The target is a permuted papain-like amidase of the YaeF/Yiix C92 family from Leuconostoc fallax.

Target sequence, possibly one domain of the enzyme: MSISSYHNGDLLFVQASQQPLSQMIAQSTQNQTTVNVNYTHVAILEKSHDNFFVMHATHNKGCIRQKLTDFLHDQDTNVDVYRLCQKKLNYDTIINRAKALLGSPYNTSFDPDEPGYYCSSFIYEIFKPEHFFNLIPMQFGPRNTVLPDWKRYYALLHLPIPNGKLGNNPNSLLQDQRFQLISQIRI

Starting minibinder: QEDEVDLSDLSFEELKELAIILLEHYRRNGGMSPPEFERLIKEAEKSGTAEELEELLKMVMEMFSRR

Here is the predicted structure of the unmutated complex.
């Protein structure tokens, strides 16, 4: 698969991996999948001349920009590249919004009242003026329960679980808009 | 109020990711000085066993459970 087919604004969706946060997200968002694949991370692609960069909110570095090759090296599972079907987007403006968020902290609590961004809220924010994506009540387990791993997570943080507060996840982004699958990058 | 968190079923890699998340959380939300954060994050990154990471997590959690 040639990376020369990628465009500014393509979204990179990372399949659920063995990483702990990825597994916890996968377990609580699996009922929201639309393509029989459970995604736990998402990033936006920037094409700058003949070079490719990725911008995303990461749990250990916050909102960063890195080379596509470095991003792919960081992954331990497949990365699926999706493109919005909508043709009237100004991706230069969207990419500039993403650049304006670089250096922001990661929102480790996923609580919308806390500063920073998690992976899918970063994407929500940079597309917010276009009204492309929605927020939904967050779930940390099936049928409004809370899975044990999430109970442990918030116990470690000494924070209440923000169950039911508005947020999003990579799978809900795929439900909110029409995408074309461009490629699958095997890691 | 006694917060007994069981970490015994977590792998080394799981513990390492949680340690980084916990340290970043407490750096932002109170009580951890910049030099203390730098020391603890380096300790977490250099840890070679799950036991070392479990002790680090429990120590950091105990430091902040009294806040």
């Amino acid at each position: 698969m040639s990376i020369s087919s990628y465009h500014n604004g393509d979204l990179l969706f990372v399949q659920a991996s063995q990483q702990p946060l990825s597994q916890m997200i996968a377990q609580s968002t699996q009922n929201q999948t639309t393509v029989n694949v459970n995604y736990t991370h998402v990033a936006i692609l920037e094409k700058s001349h003949d070079n490719f960069f990725v911008m995303h909110a990461t749990h250990n570095k916050g909102c960063i920009r890195q080379k596509l090759t470095d991003f792919l090296h960081d992954q331990d599972t497949n990365v699926d590249v999706y493109r919005l079907c909508q043709k009237k987007l100004n991706y230069d403006t969207i990419i500039n919004r993403a650049k304006a968020l670089l250096g922001s902290p990661y929102n480790t609590s996923f609580d919308p009242d806390e500063p920073g961004y998690y992976c899918s809220s970063f994407i929500y924010e940079i597309f917010k003026p276009e009204h492309f994506f929605n927020l939904i009540p967050m779930q940390f387990g099936p049928r409004n329960t809370v899975l044990p791993d999430w109970k442990r997570y918030y116990a470690l943080l000494h924070l209440p679980i923000p169950n039911g507060k508005l947020g999003n996840n990579p799978n809900s982004l795929l439900q909110d808009q029409r995408f074309q699958l461009i490629s699958q990058i095997r890691i | 109020q006694e917060d007994e968190v069981d970490l015994s079923d977590l792998s080394f890699e799981e513990l390492k990711e949680l340690a980084i998340i916990l340290l970043e959380h407490y750096r932002r939300n109170g009580g951890m000085s910049p030099p203390e954060f730098e020391r603890l994050i380096k300790e977490a990154e250099k840890s070679g066993t799950a036991e070392e990471l479990e002790e680090l997590l429990k120590m950091v959690m105990e430091m902040f459970s009294r806040r």

All structures and outcomes here come from a predictive model, not from measurement, and real binding may differ.

Round 1. What happens to the starting binder, the first incumbent, on changing loop leucine 10 to methionine, glutamate 14 to glutamine and leucine 22 to methionine in helix 1, and methionine 61 to alanine in helix 3?

Prediction: The modelled interface is about level, and the incumbent stays. The first three replacements keep their predecessors' packing against target Arg152, Pro20, Leu156 and Leu157. The small Ala61 hardly reaches target Leu156, while binder Ile21 picks up target Leu21, perhaps compensating.

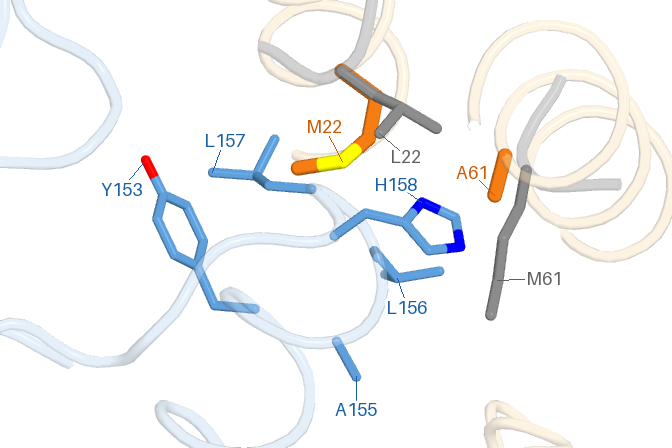
Leucine 22 to methionine and methionine 61 to alanine near target Leu156 and Leu157, with old side chains gray, new ones orange and target residues blue. Here and below, any dashes link polar atoms that lie close in one sampled model; the discussion ignores those that don't recur across predictions.

Round 2. What follows from aspartate 9 to proline, leucine 10 to methionine and serine 65 to alanine in the binder's loops, with arginine 28 to asparagine in helix 1?

Prediction: The set is computed to be roughly neutral and is not kept. The salt bridge to target Arg152 and the packing on target His158 disappear. Asn28 trades packing on target Pro105 for a hydrogen bond to the backbone of neighboring Tyr106, so gains and losses may cancel.

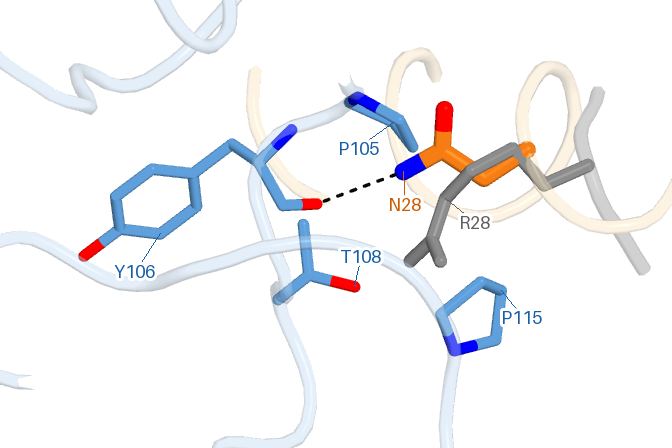
Arginine 28 to asparagine beside target Pro105 and Tyr106.

Round 3. How does the binder fare with loop leucine 10 to tyrosine and, in helix 1, glutamate 14 to aspartate, isoleucine 21 to lysine and arginine 28 to valine?

Prediction: The modelled interface deteriorates sharply, and the binder cannot be placed reliably. The incumbent's Ile21 lies against target His59, Thr108 and Tyr153. Burying a charged lysine there could be costly, though any of the four replacements may contribute.

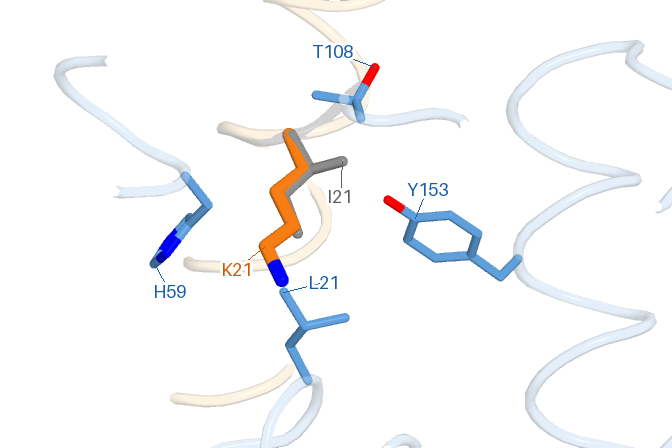
Isoleucine 21 to lysine, overlaid on the incumbent's pose, among target His59, Thr108 and Tyr153.

Round 4. What about loop aspartate 9 to phenylalanine, with arginine 28 to leucine and asparagine 29 to lysine in helix 1?

Prediction: This is computed to be strongly unfavorable. Phenylalanine cannot reproduce the salt bridge from binder Asp9 to target Arg152, but round 2 lost that bridge at little overall cost. With no dependable pose to inspect, the cause remains unclear.

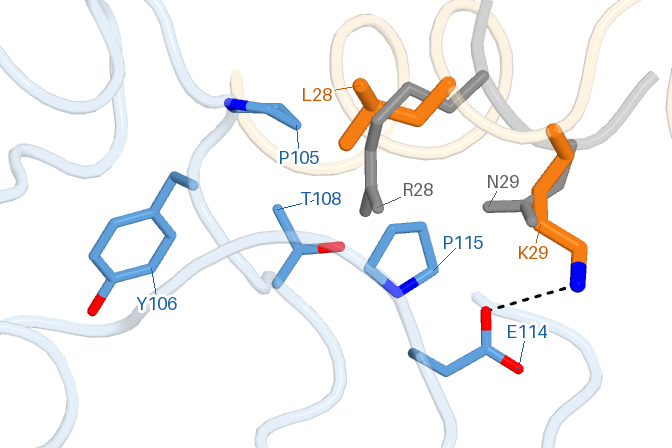
Arginine 28 to leucine and asparagine 29 to lysine near target Pro105 and Glu114.

Round 5. What comes of leucine 10 to glutamate and serine 65 to threonine in the loops, plus glutamate 17 to methionine and tyrosine 26 to valine in helix 1?

Prediction: The modelled interface deteriorates greatly, leaving the pose uncertain. In the incumbent, Glu17 hydrogen-bonds to the target backbone at Leu21, and Tyr26 does so at Leu156 and Leu157. Their nonpolar replacements are poorly equipped for such bonds, a plausible part of the loss.

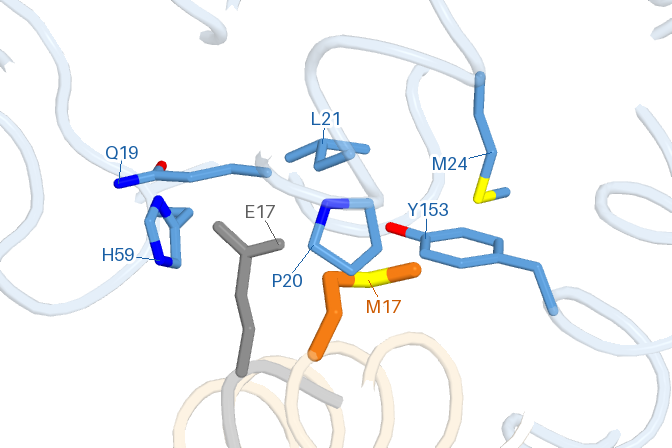
Glutamate 17 to methionine near target Pro20, Leu21 and His59.

Round 6. What is the effect of loop leucine 7 to isoleucine together with glutamate 17 to isoleucine in helix 1?

Prediction: The pair is computed to be unfavorable, with no trustworthy placement. Binder Leu7 only grazes target Arg152, so suspicion falls more on position 17, where a hydrocarbon side chain cannot hydrogen-bond to the target backbone.

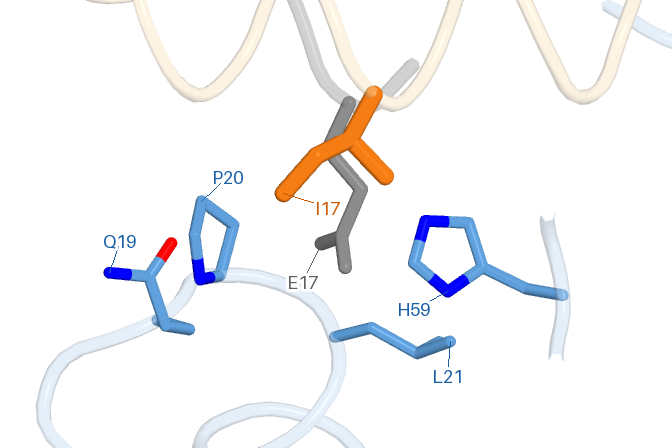
Glutamate 17 to isoleucine beside target Pro20 and Leu21.

Round 7. How does the design respond to loop aspartate 6 to tryptophan and, in helix 1, glutamate 17 to asparagine?

Prediction: The modelled interface deteriorates severely, and no clear pose emerges. Asparagine is polar but may be too short to reach the backbone of target Leu21. The bulky tryptophan could also disturb the loop where binder Asp6 makes a backbone hydrogen bond to target Arg152.

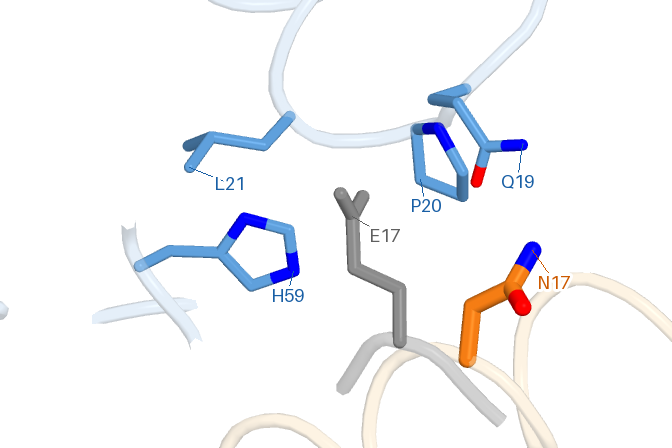
Glutamate 17 to asparagine near target Pro20 and Leu21.

Round 8. What results from aspartate 9 to phenylalanine and leucine 10 to phenylalanine in the opening loop, glutamate 14 to aspartate in helix 1, and phenylalanine 64 to glutamine in helix 3?

Prediction: These replacements are computed to be highly unfavorable, and their contacts cannot be read reliably. The incumbent's Asp9 and Leu10 meet target Arg152, where two aromatic rings might crowd, and its Glu14 rests on target Pro20. Binder Phe64 has no consistent target contact, so any effect there is probably indirect.

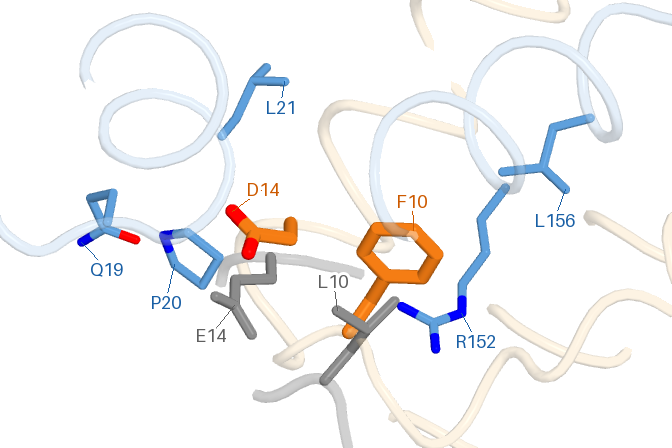
Leucine 10 to phenylalanine and glutamate 14 to aspartate near target Arg152 and Pro20.

Round 9. What do glutamate 17 to glutamine and isoleucine 20 to histidine, both in helix 1, do?

Prediction: The modelled interface holds about steady, and the starting design remains the incumbent. Gln17 preserves the packing on target Pro20 and the hydrogen bond to the backbone of target Leu21, suggesting that reach and a polar tip matter more here than charge. His20 loses a marginal contact with target Asn60.

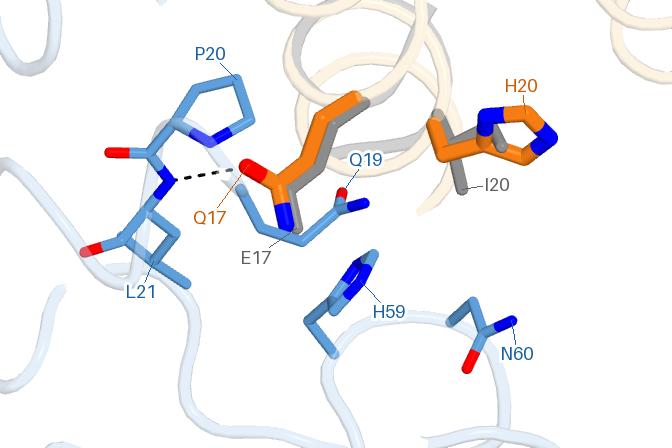
Glutamate 17 to glutamine and isoleucine 20 to histidine near target Leu21 and Asn60.

Round 10. Where does loop leucine 10 to threonine lead when joined by glutamate 17 to leucine and isoleucine 20 to tyrosine in helix 1?

Prediction: The combination is computed to be unfavorable, and the binder's position becomes doubtful. Leucine lacks the polar tip with which glutamate and glutamine bond to the backbone of target Leu21. That fits the earlier rounds, although the other two replacements may share responsibility.

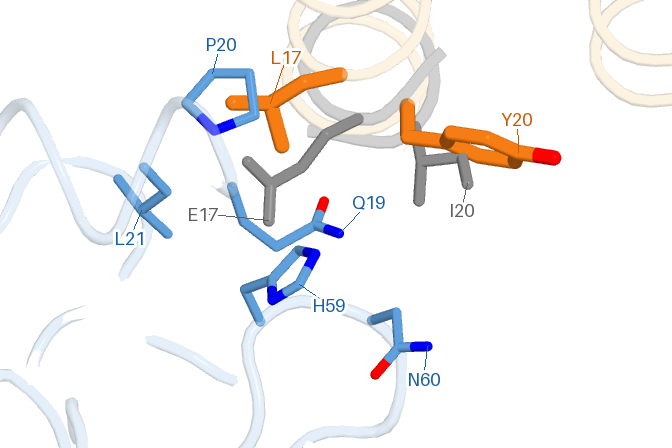
Glutamate 17 to leucine and isoleucine 20 to tyrosine near target Leu21, His59 and Asn60.

Round 11. What happens with asparagine 29 to arginine in helix 1 and methionine 61 to valine in helix 3?

Prediction: The modelled interface improves greatly, and this variant becomes the incumbent. The contacts do not explain the gain. Position 29 shifts from brushing target Glu114 to brushing target Leu157, His158 and Leu159, while Val61 touches target Leu156 less than methionine did. Neither replacement can be credited alone.

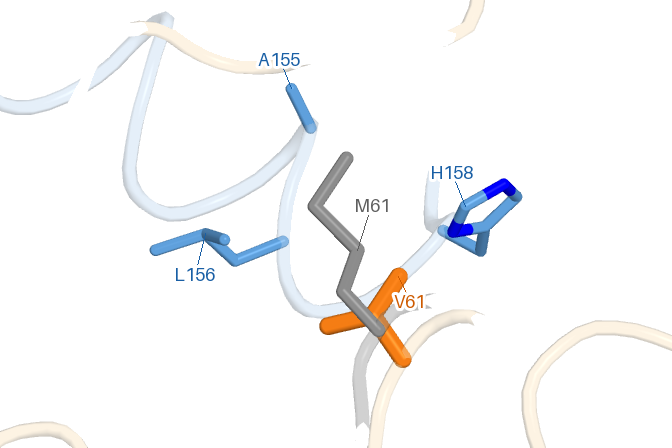
Methionine 61 to valine beside target Leu156 and His158.

Round 12. How do glutamate 13 to aspartate, isoleucine 20 to histidine and histidine 25 to asparagine, all in helix 1, affect the design?

Prediction: Together they are computed to be strongly unfavorable and are dropped. Asn25 keeps the hydrogen bond to the backbone of target Leu157 but loses packing on target Leu159, and binder Tyr26 lets go of target Leu157. Position 20 also loses target Asn60. The ring of binder His25 may help seat this stretch of helix against the target's leucines.

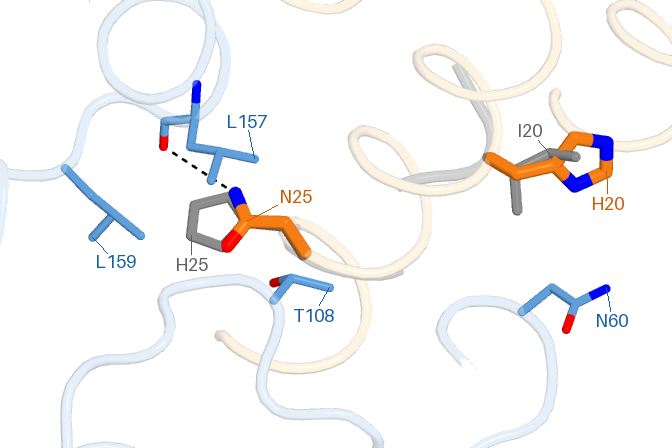
Histidine 25 to asparagine and isoleucine 20 to histidine near target Leu157, Leu159 and Asn60.

Round 13. What follows from loop valine 5 to isoleucine, with isoleucine 20 to histidine and arginine 28 to asparagine in helix 1?

Prediction: The set is computed to be favorable, and all three enter the incumbent. The larger Ile5 adds target Ala155 to its packing on Arg152 and Leu156, plausibly covering that helix more fully. His20 retains contact with target Asn60, and Asn28 again exchanges target Pro105 for a bond to the backbone of Tyr106. Their separate contributions are unresolved.

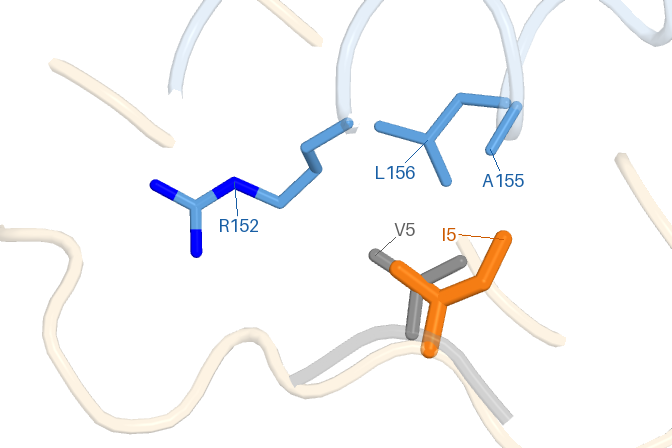
Valine 5 to isoleucine beside target Arg152, Ala155 and Leu156.

Round 14. What about leucine 10 to methionine and serine 47 to alanine in the loops, leucine 18 to methionine in helix 1, and phenylalanine 37 to tyrosine in helix 2?

Prediction: The modelled interface improves, and all four are carried forward. Like the leucines before them, Met10 rests on target Arg152 and Met18 on target Tyr153 and Leu156. Tyr37 only skims target Asn60, and Ala47 makes no lasting contact. The gain may come from subtle reseating, since binder Glu24 now hydrogen-bonds to target His59 and meets Tyr106, while binder His25 reaches target Thr108.

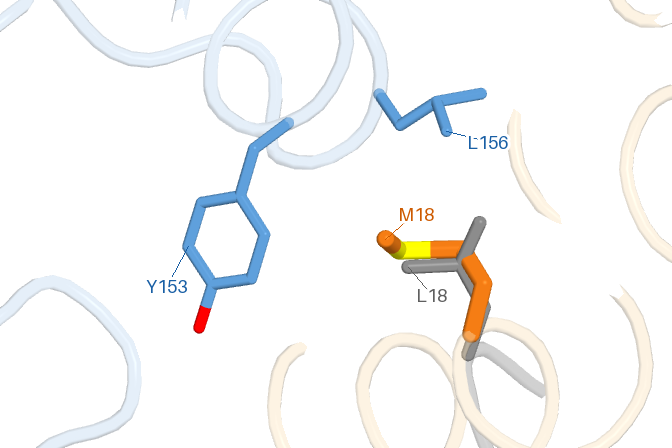
Leucine 18 to methionine beside target Tyr153 and Leu156.

Round 15. What is the effect of loop methionine 10 to tyrosine and, in helix 1, arginine 29 to phenylalanine?

Prediction: The modelled interface deteriorates sharply. Tyr10 adds a hydrogen bond to target Arg152, and Phe29 gains packing on target Pro105 and Pro115. However, binder Ile5 slips off target Arg152 and binder Glu24 loses target His59, so the new contacts may come at the expense of more useful ones.

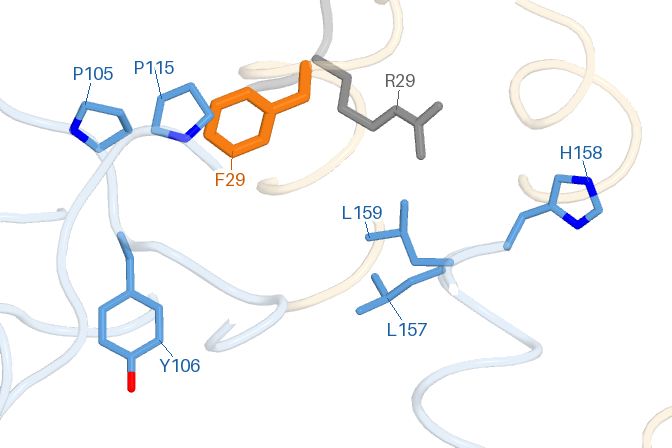
Arginine 29 to phenylalanine near target Pro105 and Pro115.

Round 16. How does the binder fare with aspartate 6 to proline and serine 65 to threonine in the loops, plus glutamate 24 to valine in helix 1?

Prediction: This variant is computed to be unfavorable. The incumbent's Glu24 hydrogen-bonds to target His59 and the backbone of Asn60, whereas the short, nonpolar valine meets only target Thr108, seemingly a poor match for this polar patch. Pro6 also forfeits the backbone hydrogen bond to target Arg152, while Thr65 stays on target His158.

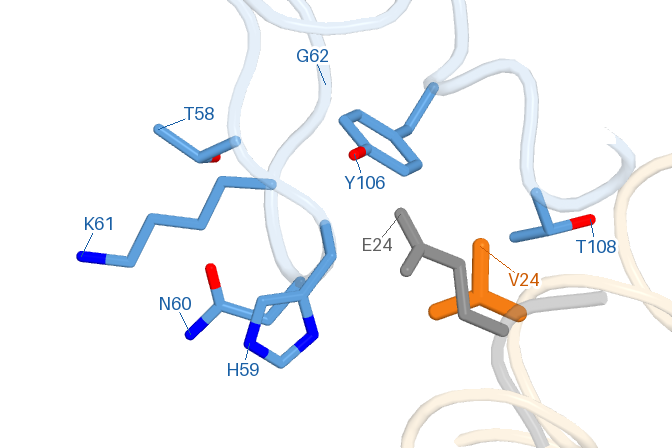
Glutamate 24 to valine among target His59, Asn60, Tyr106 and Thr108.

Round 17. What comes of glutamate 17 to isoleucine and histidine 25 to tyrosine, both in helix 1?

Prediction: The modelled interface deteriorates greatly. Ile17 still touches target Pro20 but loses the bond to the backbone of Leu21. Tyr25 lies against target Leu157 and Leu159 without histidine's bonds to Thr108 and the Leu157 backbone, and binder Tyr26 loses that leucine too. Packing alone appears not to substitute for these polar anchors.

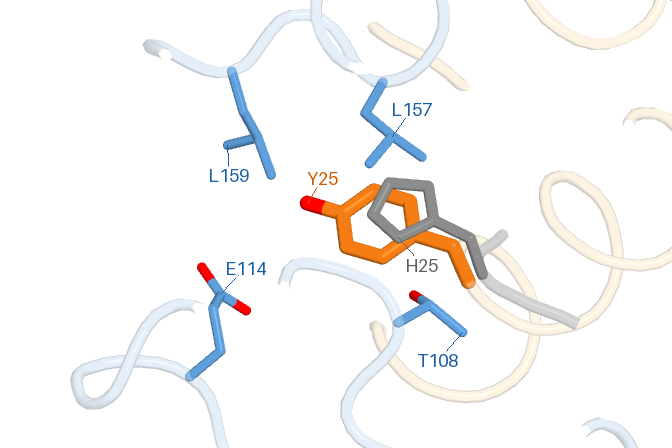
Histidine 25 to tyrosine near target Thr108, Leu157 and Leu159.

Round 18. What do glutamate 17 to threonine, isoleucine 21 to asparagine and glutamate 24 to valine do along helix 1?

Prediction: They are computed to be unfavorable, so the incumbent stands. Binder Asn21 gains a hydrogen bond to target Tyr153 but gives up packing on target Leu21. Thr17 and Val24 lose the glutamates' bonds to target Leu21, His59 and Asn60, and binder His25 leaves target Thr108. These losses probably outweigh the new bond.

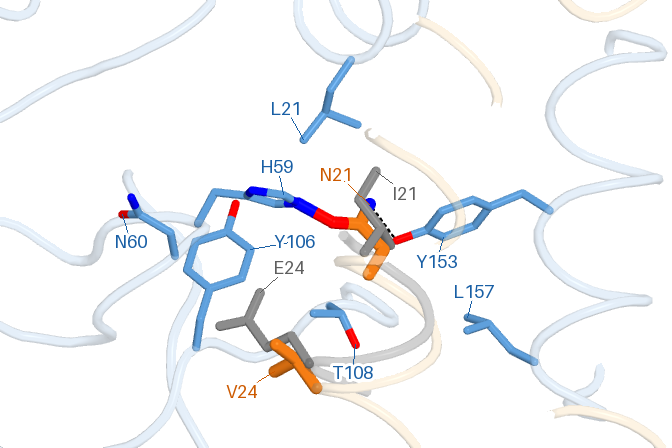
Glutamate 24 to valine and isoleucine 21 to asparagine near target His59, Thr108 and Tyr153.

The best design overall is that of round 14, which also carries the replacements of rounds 11 and 13. Its interface is predicted with confidence and is computed to be far more favorable than the starting one.

Final sequence: QEDEIDLSDMSFEELKEMAHILLEHYRNRGGMSPPEYERLIKEAEKAGTAEELEELLKMVVEMFSRR

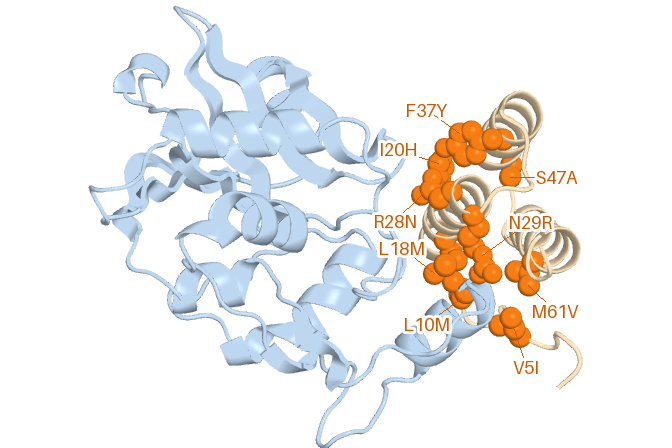
The whole final complex, with the target pale blue, the binder pale orange and side chains that differ from the start as orange spheres.

For this target, the predictions favor a binder whose helix 1 combines polar anchors with nonpolar packing, though every replacement was made alongside others and individual roles are inferred. Position 17 suits glutamate or glutamine, long enough to bond to the backbone of target Leu21. Binder Glu24 engages target His59 and Asn60, while binder His25, Tyr26 and Asn28 bond to the target backbone at Leu156, Leu157 and Tyr106. Between these anchors, nonpolar side chains at binder positions 18, 21 and 22 cover target Leu21, Tyr153, Leu156 and Leu157.

Around that core, the predictions favor an opening loop that surrounds target Arg152 with aspartates at 6 and 9 and nonpolar, nonaromatic side chains at 5, 7 and 10. They also favor binder Arg29 paired with Val61, for reasons the contacts leave open. They disfavor designs with short or nonpolar side chains at 17 or 24, lysine or asparagine at 21, asparagine or tyrosine at 25, or aromatic rings at 9 and 10, even when such designs gain new contacts.